The target was a Streptomyces protein containing a LAGLIDADG homing endonuclease domain. Its binding site was broad and rich in arginine, spanning strands, loops and helices, with aromatic and aliphatic side chains among the charges.

Target sequence: MIDGDGSVGFTGKGCPFLGLATASTAIAAYVCDFGAETTGVERTVRRNARDGMYNVLWTNEAAQRLAAALYYPDCLALDRKRTAARSVAAWVRPESMRAAYTPRRWSPDEDRVLLSINSPTAAGEALGRTTQSCNLRLWRLRTGQVPLPA

Starting minibinder, 91 residues: SSFSESEISELGIAVADEIISVMPEFNFSFSDQLEIIGLVEEFLENFGGSKSDITDDDISYLMEAFFDEFPDSLDDENFEKVFNAFKKVLQ

This is the structural model for those sequences.
């Protein structure tokens, strides 16, 4: 079932995944139940409005558990999928993915500099931030989501 | 992280579904969907609080990561759509 309509592999950033695309509500429900039993990770999926397909996905360690369960050594699967599943099963989470969440928060002083320069690119250079970070902050200031600095 | 593995997966998928739903014109691919899920999962795995502790500043952090991945979608309308999608699911 999953072998015919499923995918297993890595994203461009090296994160493992395993998934199935199906138009069948019954198959999607079955696959979600099987995945929950196998991995302990429950899925609630809805039909993609664009193409009418359910995309039932697992990532990271859940994808590893499913890959190991579905693509065992003597299984009847396409060679490419067996090779991808073996790679997923062998994946080791990089230490960088375990780093503490420590974002650089905006300060009122930075907001004053941002507003005075009135150019996201120039402000980014002055503040050591990306143009996009400055665009987003300006949007939040301009819409009142963040109070203007005193 | 105070989020269970199941919560992290469910919330990541729910965010991706909402973004795809509110931005249908962008034709997000399967690979794009996985990137969005990954951004949210990484955030939740490393977040030191519960869902009720997620602030608008945390949402803004996720928006920066999102628009670093999808830079061709920069305008105020898209900022609002993505901001509201993150808030709807994560707050």
């Amino acid at each position: 079932m999953i072998d015919g309509d499923g995918s297993v592999g890595f994203t461009g950033k090296g994160c493992p995944f395993l998934g199935l695309a199906t138009a069948s509500t019954a198959i999607a429900a079955y696959v979600c139940d099987f995945g929950a039993e196998t991995t302990g990770v429950e899925r609630t999926v809805r039909r993609n409005a664009r193409d009418g397909m359910y995309n039932v996905l697992w990532t990271n360690e859940a994808a590893q558990r499913l890959a190991a369960a579905l693509y065992y050594p003597d299984c009847l699967a396409l060679d490419r999928k067996r090779t991808a599943a073996r790679s997923v099963a062998a994946w080791v989470r990089p230490e960088s993915m375990r780093a503490a969440y420590t974002p650089r928060r905006w300060s009122p002083d930075e907001d004053r500099v941002l507003l005075s320069i009135n150019s996201p690119t120039a402000a980014g250079e002055a503040l050591g931030r990306t143009t996009q970070s400055c665009n987003l902050r300006l949007w939040r200031l301009r819409t009142g989501q963040v109070p203007l600095p005193a | 992280s105070s989020f269970s593995e199941s919560e992290i997966s469910e919330l990541g998928i729910a965010v991706a579904d909402e973004i795809i739903s509110v931005m249908p014109e962008f034709n997000f691919s399967f690979s794009d969907q996985l990137e969005i899920i990954g951004l949210v999962e990484e955030f939740l795995e490393n977040f030191g609080g519960s869902k009720s502790d997620i602030t608008d500043d945390d949402i803004s952090y996720l928006m920066e990561a999102f628009f670093d991945e999808f830079p061709d979608s920069l305008d105020d309308e898209n900022f609002e759509k993505v901001f509201n999608a993150f808030k709807k699911v994560l707050q």

All structures and outcomes here were computed, and none was measured at the bench.

Round 1 tried p.Thr55Trp, following which the complex showed severely impaired predicted binding. Binder Thr55 sat in a loop and only grazed target Arg105. With tryptophan there, the binder could not be placed reliably. The large ring may have disturbed the loop, but so slight a contact did not explain the loss. The starting design remained the running best.

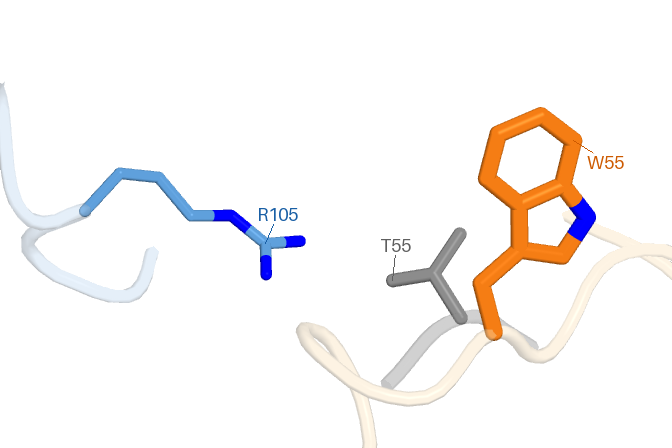
Binder p.Thr55Trp overlaid on the earlier pose near target Arg105, with the old side chain gray, the new one orange and the target blue. Throughout, dashed lines are the polar contacts of just the one model drawn; a bond that most other predictions lack is treated as absent in the text.

In round 2, the outcome of p.Glu10Asn/p.Thr55Tyr was a strongly destabilized modelled complex. Binder Glu10, in helix 1, had packed against and hydrogen-bonded to target Thr44. The variant, which had no trustworthy pose, removed that acid and put another aromatic at binder position 55. Either change could have been responsible, and both were dropped.

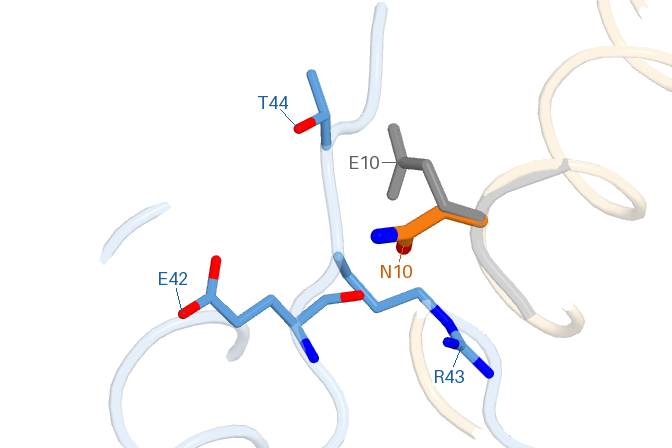
Binder p.Glu10Asn overlaid on the earlier pose, with target Glu42, Arg43 and Thr44.

In round 3, p.Glu80Val, when placed in the running best, shifted predicted binding very unfavorably and was discarded. Binder Glu80, in helix 4, had only brushed target Trp139, yet the variant's docking was uncertain. Valine's poor helix propensity may have mattered more than that contact.

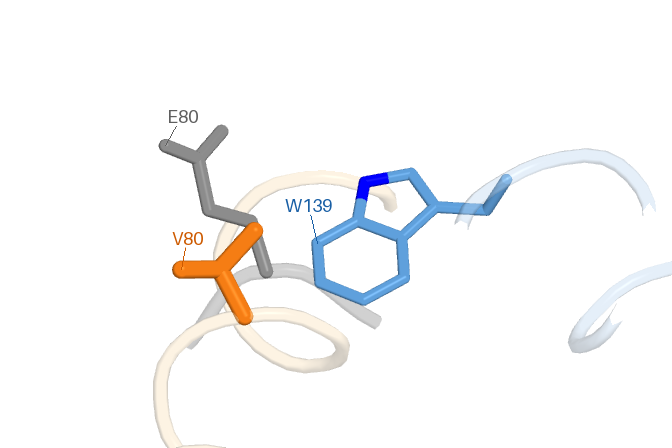
Binder p.Glu80Val beside target Trp139.

Following p.Glu10Asp in round 4, the complex showed improved predicted binding. Binder position 10 exchanged its contacts with target Thr44 for a salt bridge to target Arg43, while binder Asn27 lost its hydrogen bond to target Arg50. The shorter side chain presumably held the same charge in a better place for Arg43. This variant became the running best.

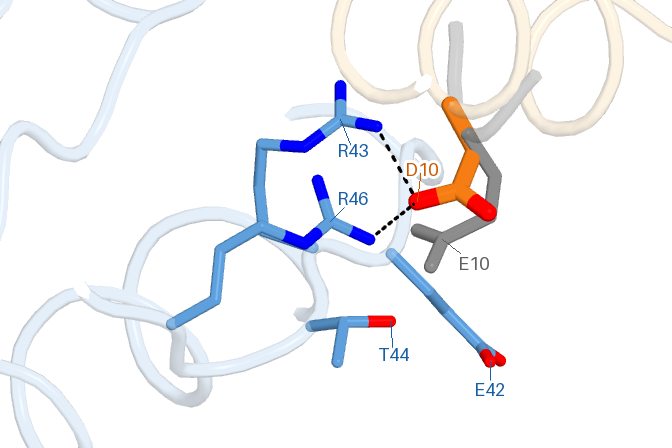
Binder p.Glu10Asp with target Glu42, Arg43, Thr44 and Arg46.

The outcome of p.Glu41Gln/p.Asp76Leu in round 5 was an essentially unchanged predicted affinity. In binder helix 2, Gln41 kept the hydrogen bond to target Thr59 but not to Asn60. In binder helix 4, Leu76 gave up the salt bridge to target Arg142 and most of the packing on Trp139. Binder Asp17 also lost its salt bridge to target Arg46. New contacts, from binder Asp10 to target Thr44 and binder Phe67 to target Gln132, may have compensated. Neither substitution was kept.

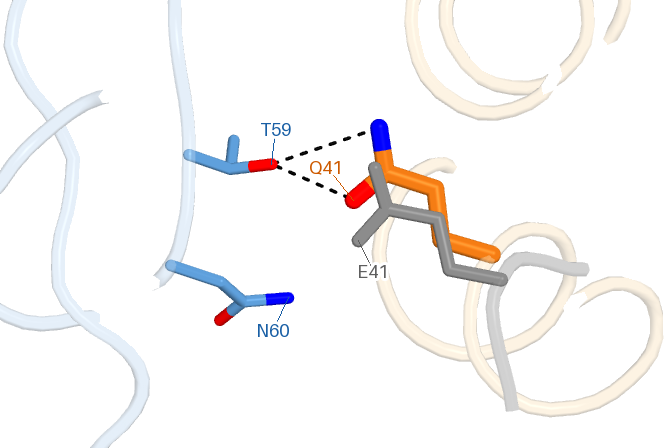
Binder p.Glu41Gln with target Thr59 and Asn60.

Round 6 placed p.Phe47Leu/p.Glu64Pro in the running best and shifted predicted binding sharply for the worse, leaving no dependable pose. The binder's loop residue Phe47 had rested on target Tyr101, and its Glu64 had hydrogen-bonded to target Ser133 and packed against Leu136. Proline cannot make that side-chain bond and probably distorted helix 3, although its effect was not separated from the loss of the ring. Both were rejected.

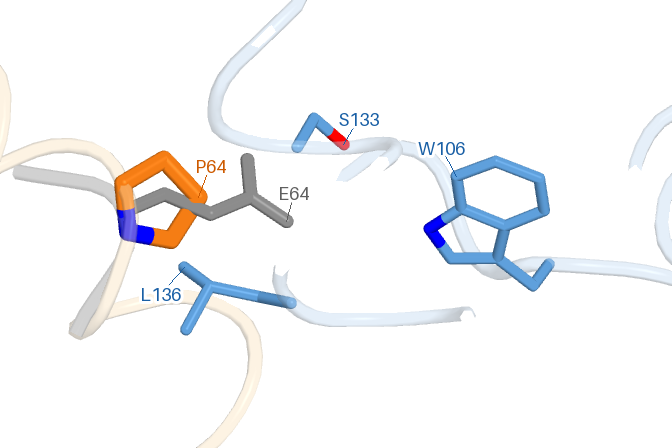
Binder p.Glu64Pro overlaid on the earlier pose, with target Trp106, Ser133 and Leu136.

Following p.Asp17Glu/p.Tyr61Leu in round 7, modelled binding was impaired, and the pair was set aside. Binder Glu17, in helix 1, preserved the salt bridge to target Arg46. In helix 3, binder Leu61 lay against target Pro103 and Arg105, whereas the tyrosine had met target Tyr101. Binder Phe43 lost contact with Tyr101 too. Poorer coverage of that ring may have outweighed the hydrogen bonds gained elsewhere along helix 3, but neither substitution was tested alone.

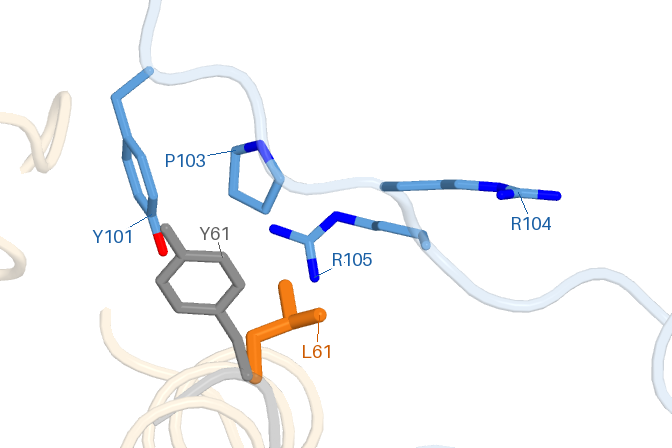
Binder p.Tyr61Leu with target Tyr101, Pro103, Arg104 and Arg105.

In round 8, the outcome of p.Glu35Tyr/p.Met63Leu was a large predicted destabilization, with no credible docking. Binder Glu35, in helix 2, had leaned on target Lys13, and binder Met63, in helix 3, on target Leu136 and Trp139. A bulky ring might have fitted poorly by the lysine, or branched leucine might have failed to mimic flexible methionine. Neither was carried forward.

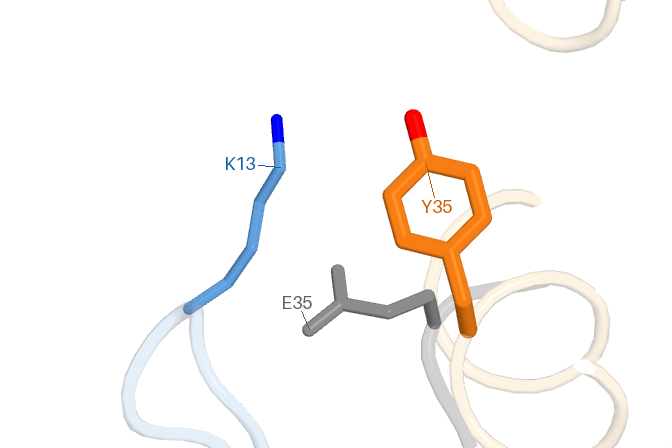
Binder p.Glu35Tyr beside target Lys13.

Placed in the running best in round 9, p.Phe83Leu shifted computed binding very unfavorably and was dropped. Binder Phe83, in helix 4, had packed against target Trp139 and Gln145. Leucine preserved hydrophobicity but gave no reliable pose, suggesting that the ring's size or flat face mattered.

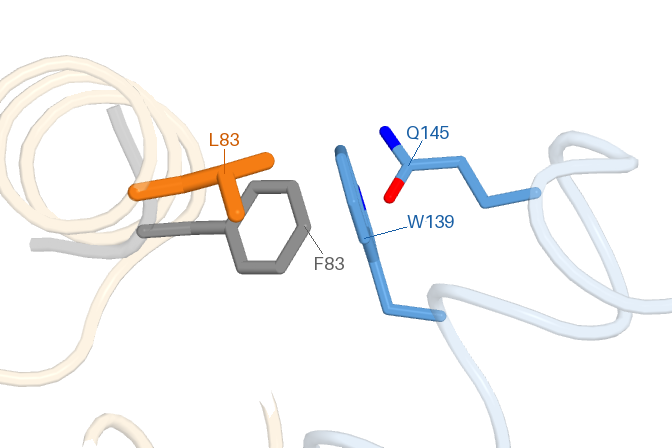
Binder p.Phe83Leu with target Trp139 and Gln145.

Following p.Phe83Ser in round 10, predicted binding was again severely impaired and the pose unresolved. Small, polar serine offered even less surface for target Trp139 and Gln145. Together with leucine, it pointed to a need for the aromatic ring, whether for the interface or the binder's own fold. Phenylalanine stayed.

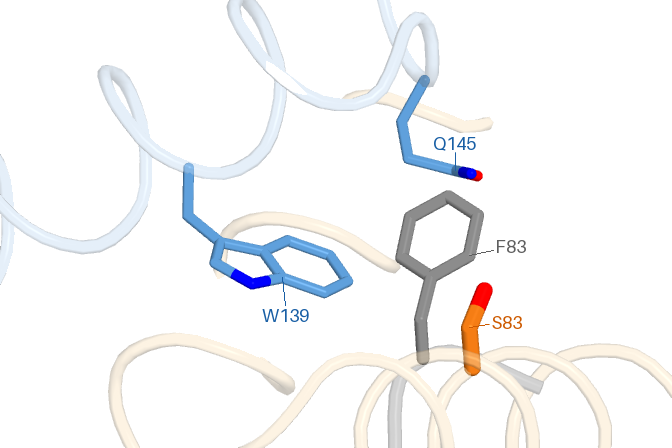
Binder p.Phe83Ser with target Trp139 and Gln145.

The outcome of p.Glu5Asn/p.Ser29Asn in round 11 was a less stable modelled complex. Binder Glu5, in helix 1, had packed against target Val41, hydrogen-bonded to the Ala62 backbone and paired with Arg65. Asn5 instead met target Arg93 in a shifted pose, and binder Asp10 lost its bridge to target Arg43. Binder loop position 29 lost only a glancing contact with target Arg50, so position 5 seemed the likelier cause. Both were discarded.

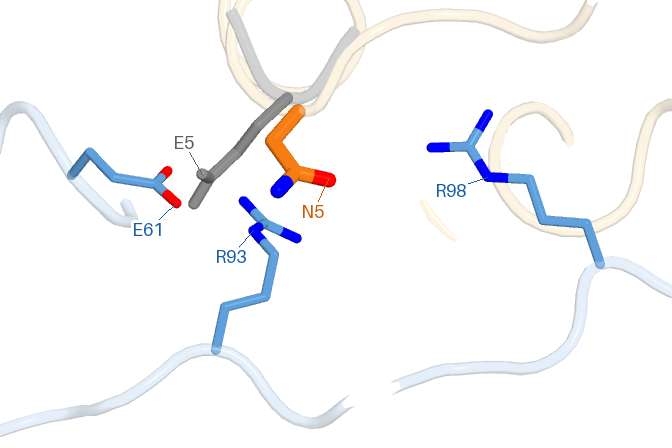
Binder p.Glu5Asn with target Glu61, Arg93 and Arg98, the old binder overlaid on the new pose.

Round 12 put p.Ser6Asp into the running best and shifted predicted binding unfavorably. Binder Ser6, in helix 1, had hydrogen-bonded to the backbone of target Glu42. Asp6 instead engaged target Val41 and Arg65, while binder Glu5 lost those same contacts. The new salt bridge apparently just displaced its neighbor's, at the cost of a backbone bond, and serine was retained.

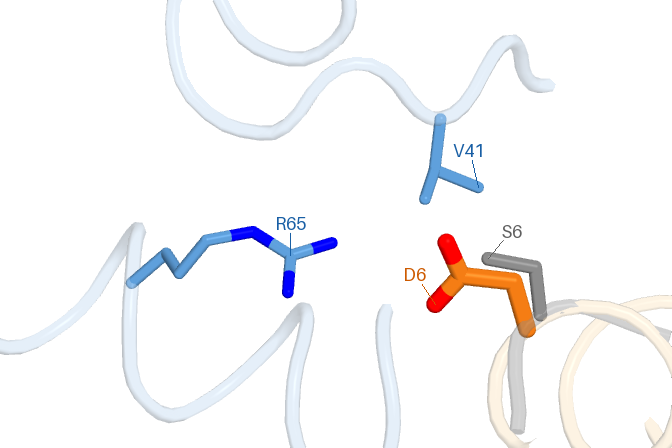
Binder p.Ser6Asp with target Val41 and Arg65, the old binder overlaid on the new pose.

Following p.Glu5Lys/p.Phe28Tyr in round 13, the complex showed impaired computed binding. Binder Glu5 had sat near the like charge of target Glu61, but lysine scarcely reached that acid and forfeited the contacts with target Val41, Ala62 and Arg65. Either ring at binder loop position 28 only skimmed target Arg50. The charge reversal was therefore the more plausible cause, and neither change was kept.

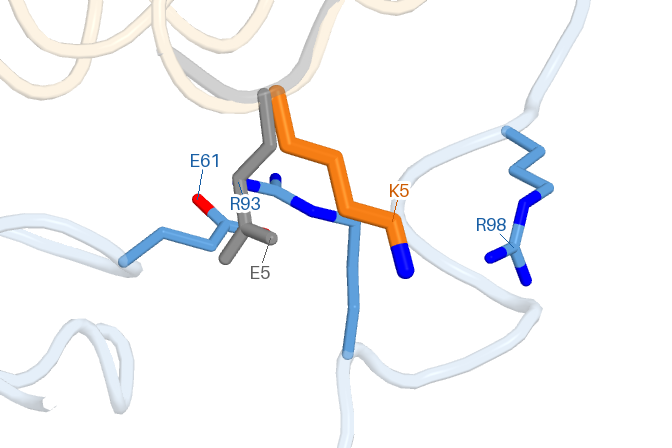
Binder p.Glu5Lys with target Glu61, Arg93 and Arg98, the old binder overlaid on the new pose.

In round 14, the outcome of p.Asp10Ala/p.Ile13Thr was a greatly destabilized predicted complex. Binder Ala10 could not form the salt bridge to target Arg43, although binder Thr13 packed against that arginine. Helix 1 changed partners, its Asp17 moving to target Arg43 and its Glu18 pairing with target Arg46. The result fitted a need for the acid at position 10 without isolating it. The pair was rejected.

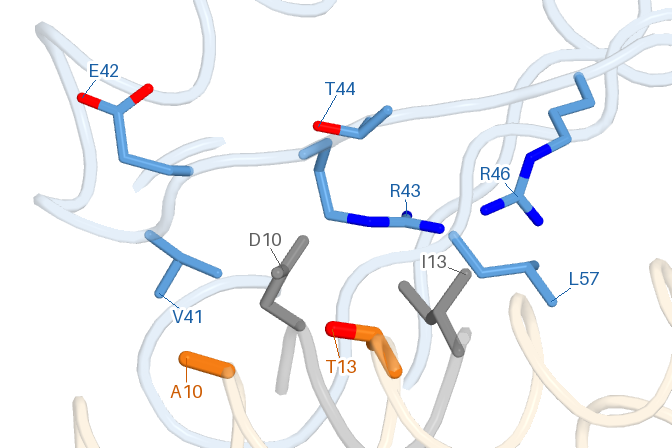
Binder p.Asp10Ala/p.Ile13Thr with target Val41, Glu42, Arg43, Thr44, Arg46 and Leu57.

In round 15, p.Asp58Trp, when placed in the running best, left predicted binding about where it was. Binder Asp58, in helix 3, had hydrogen-bonded to and packed against target Tyr101. Tryptophan lay on target Pro103 instead, and binder Phe47 lost contact with Tyr101. This looked like an even trade and was not adopted.

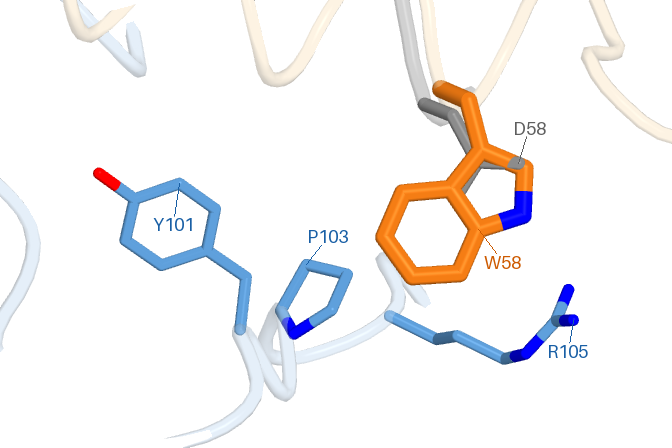
Binder p.Asp58Trp with target Tyr101, Pro103 and Arg105.

Following p.Phe47Glu/p.Glu80Arg in round 16, modelled binding was greatly impaired. Binder Glu47 abandoned target Tyr101 and hardly reached Arg105, while binder Arg80 found no lasting partner. The pose moved, separating binder Phe30 from target Phe17. Losing the ring may have hurt, but so may replacing Glu80, which had already been sensitive on its own. Both were dropped.

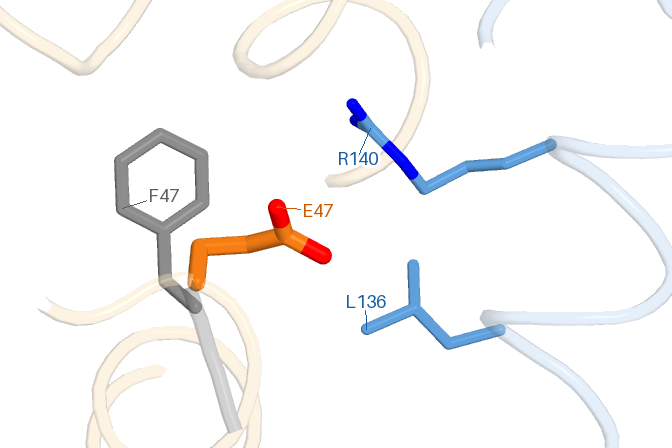
Binder p.Phe47Glu with target Leu136 and Arg140, the old binder overlaid on the new pose.

The outcome of p.Glu35Asp/p.Phe43Ile in round 17 was a more stable predicted complex. In helix 2, binder Asp35 only brushed target Thr11, Gly12 and Lys13, where glutamate had packed against the lysine. Binder Ile43 maintained the packing on target Tyr101, so that contact needed no ring. Binder Asp17 gained packing on target Ala49, and binder Glu42 on target Met97. The smaller side chains may have let the binder settle better, though neither could be credited alone. Both were kept.

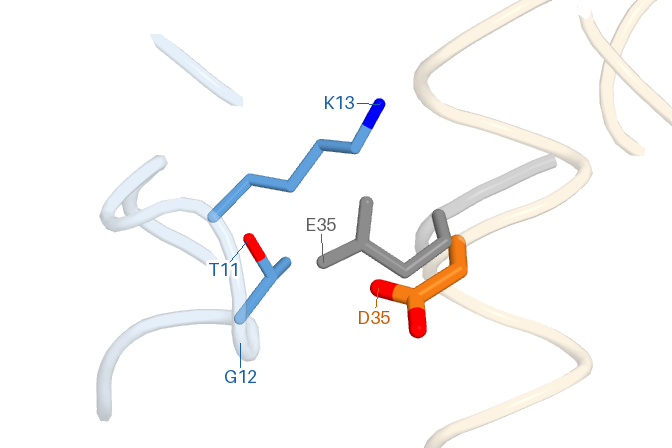
Binder p.Glu35Asp with target Thr11, Gly12 and Lys13.

The overall best carried p.Glu10Asp/p.Glu35Asp/p.Phe43Ile. It had a confidently modelled interface and was predicted to bind far better than the starting design.

Final sequence: SSFSESEISDLGIAVADEIISVMPEFNFSFSDQLDIIGLVEEILENFGGSKSDITDDDISYLMEAFFDEFPDSLDDENFEKVFNAFKKVLQ

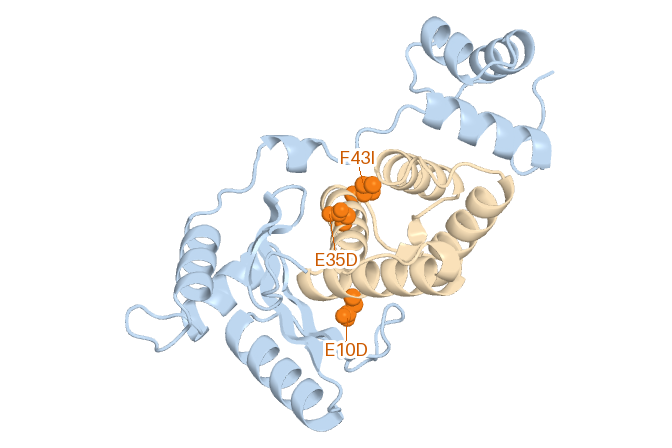
The whole final complex, with the target pale blue, the binder pale orange and the substituted side chains as orange spheres.

The predictions favored a binder with precisely placed acids facing the target's arginines. On helix 1, that meant Glu5 for target Arg65 and the short Asp10 for target Arg43, with a neutral Ser6 bonding to the target backbone. Binder Glu45 and Asp57 also formed salt bridges to arginines, but were never varied.

They also favored hydrophobic cover for the target's rings. Binder Ile43, Phe47 and Tyr61 met target Tyr101, while binder Met63, Phe79 and Phe83 met target Trp139, with the clearest evidence for an aromatic at position 83. Binder Phe30 and Leu34 covered target Phe17 but went untested. Binder positions 41, 58 and 76 tolerated the changes tried.

The predictions argued against shrinking binder Phe83, replacing Glu80, putting a bulky aromatic at position 55 or adding a competing acid at position 6. Less directly, from paired substitutions, they discouraged removing the acids at binder positions 5 and 10, giving up the rings at 47 and 61, or putting proline into helix 3.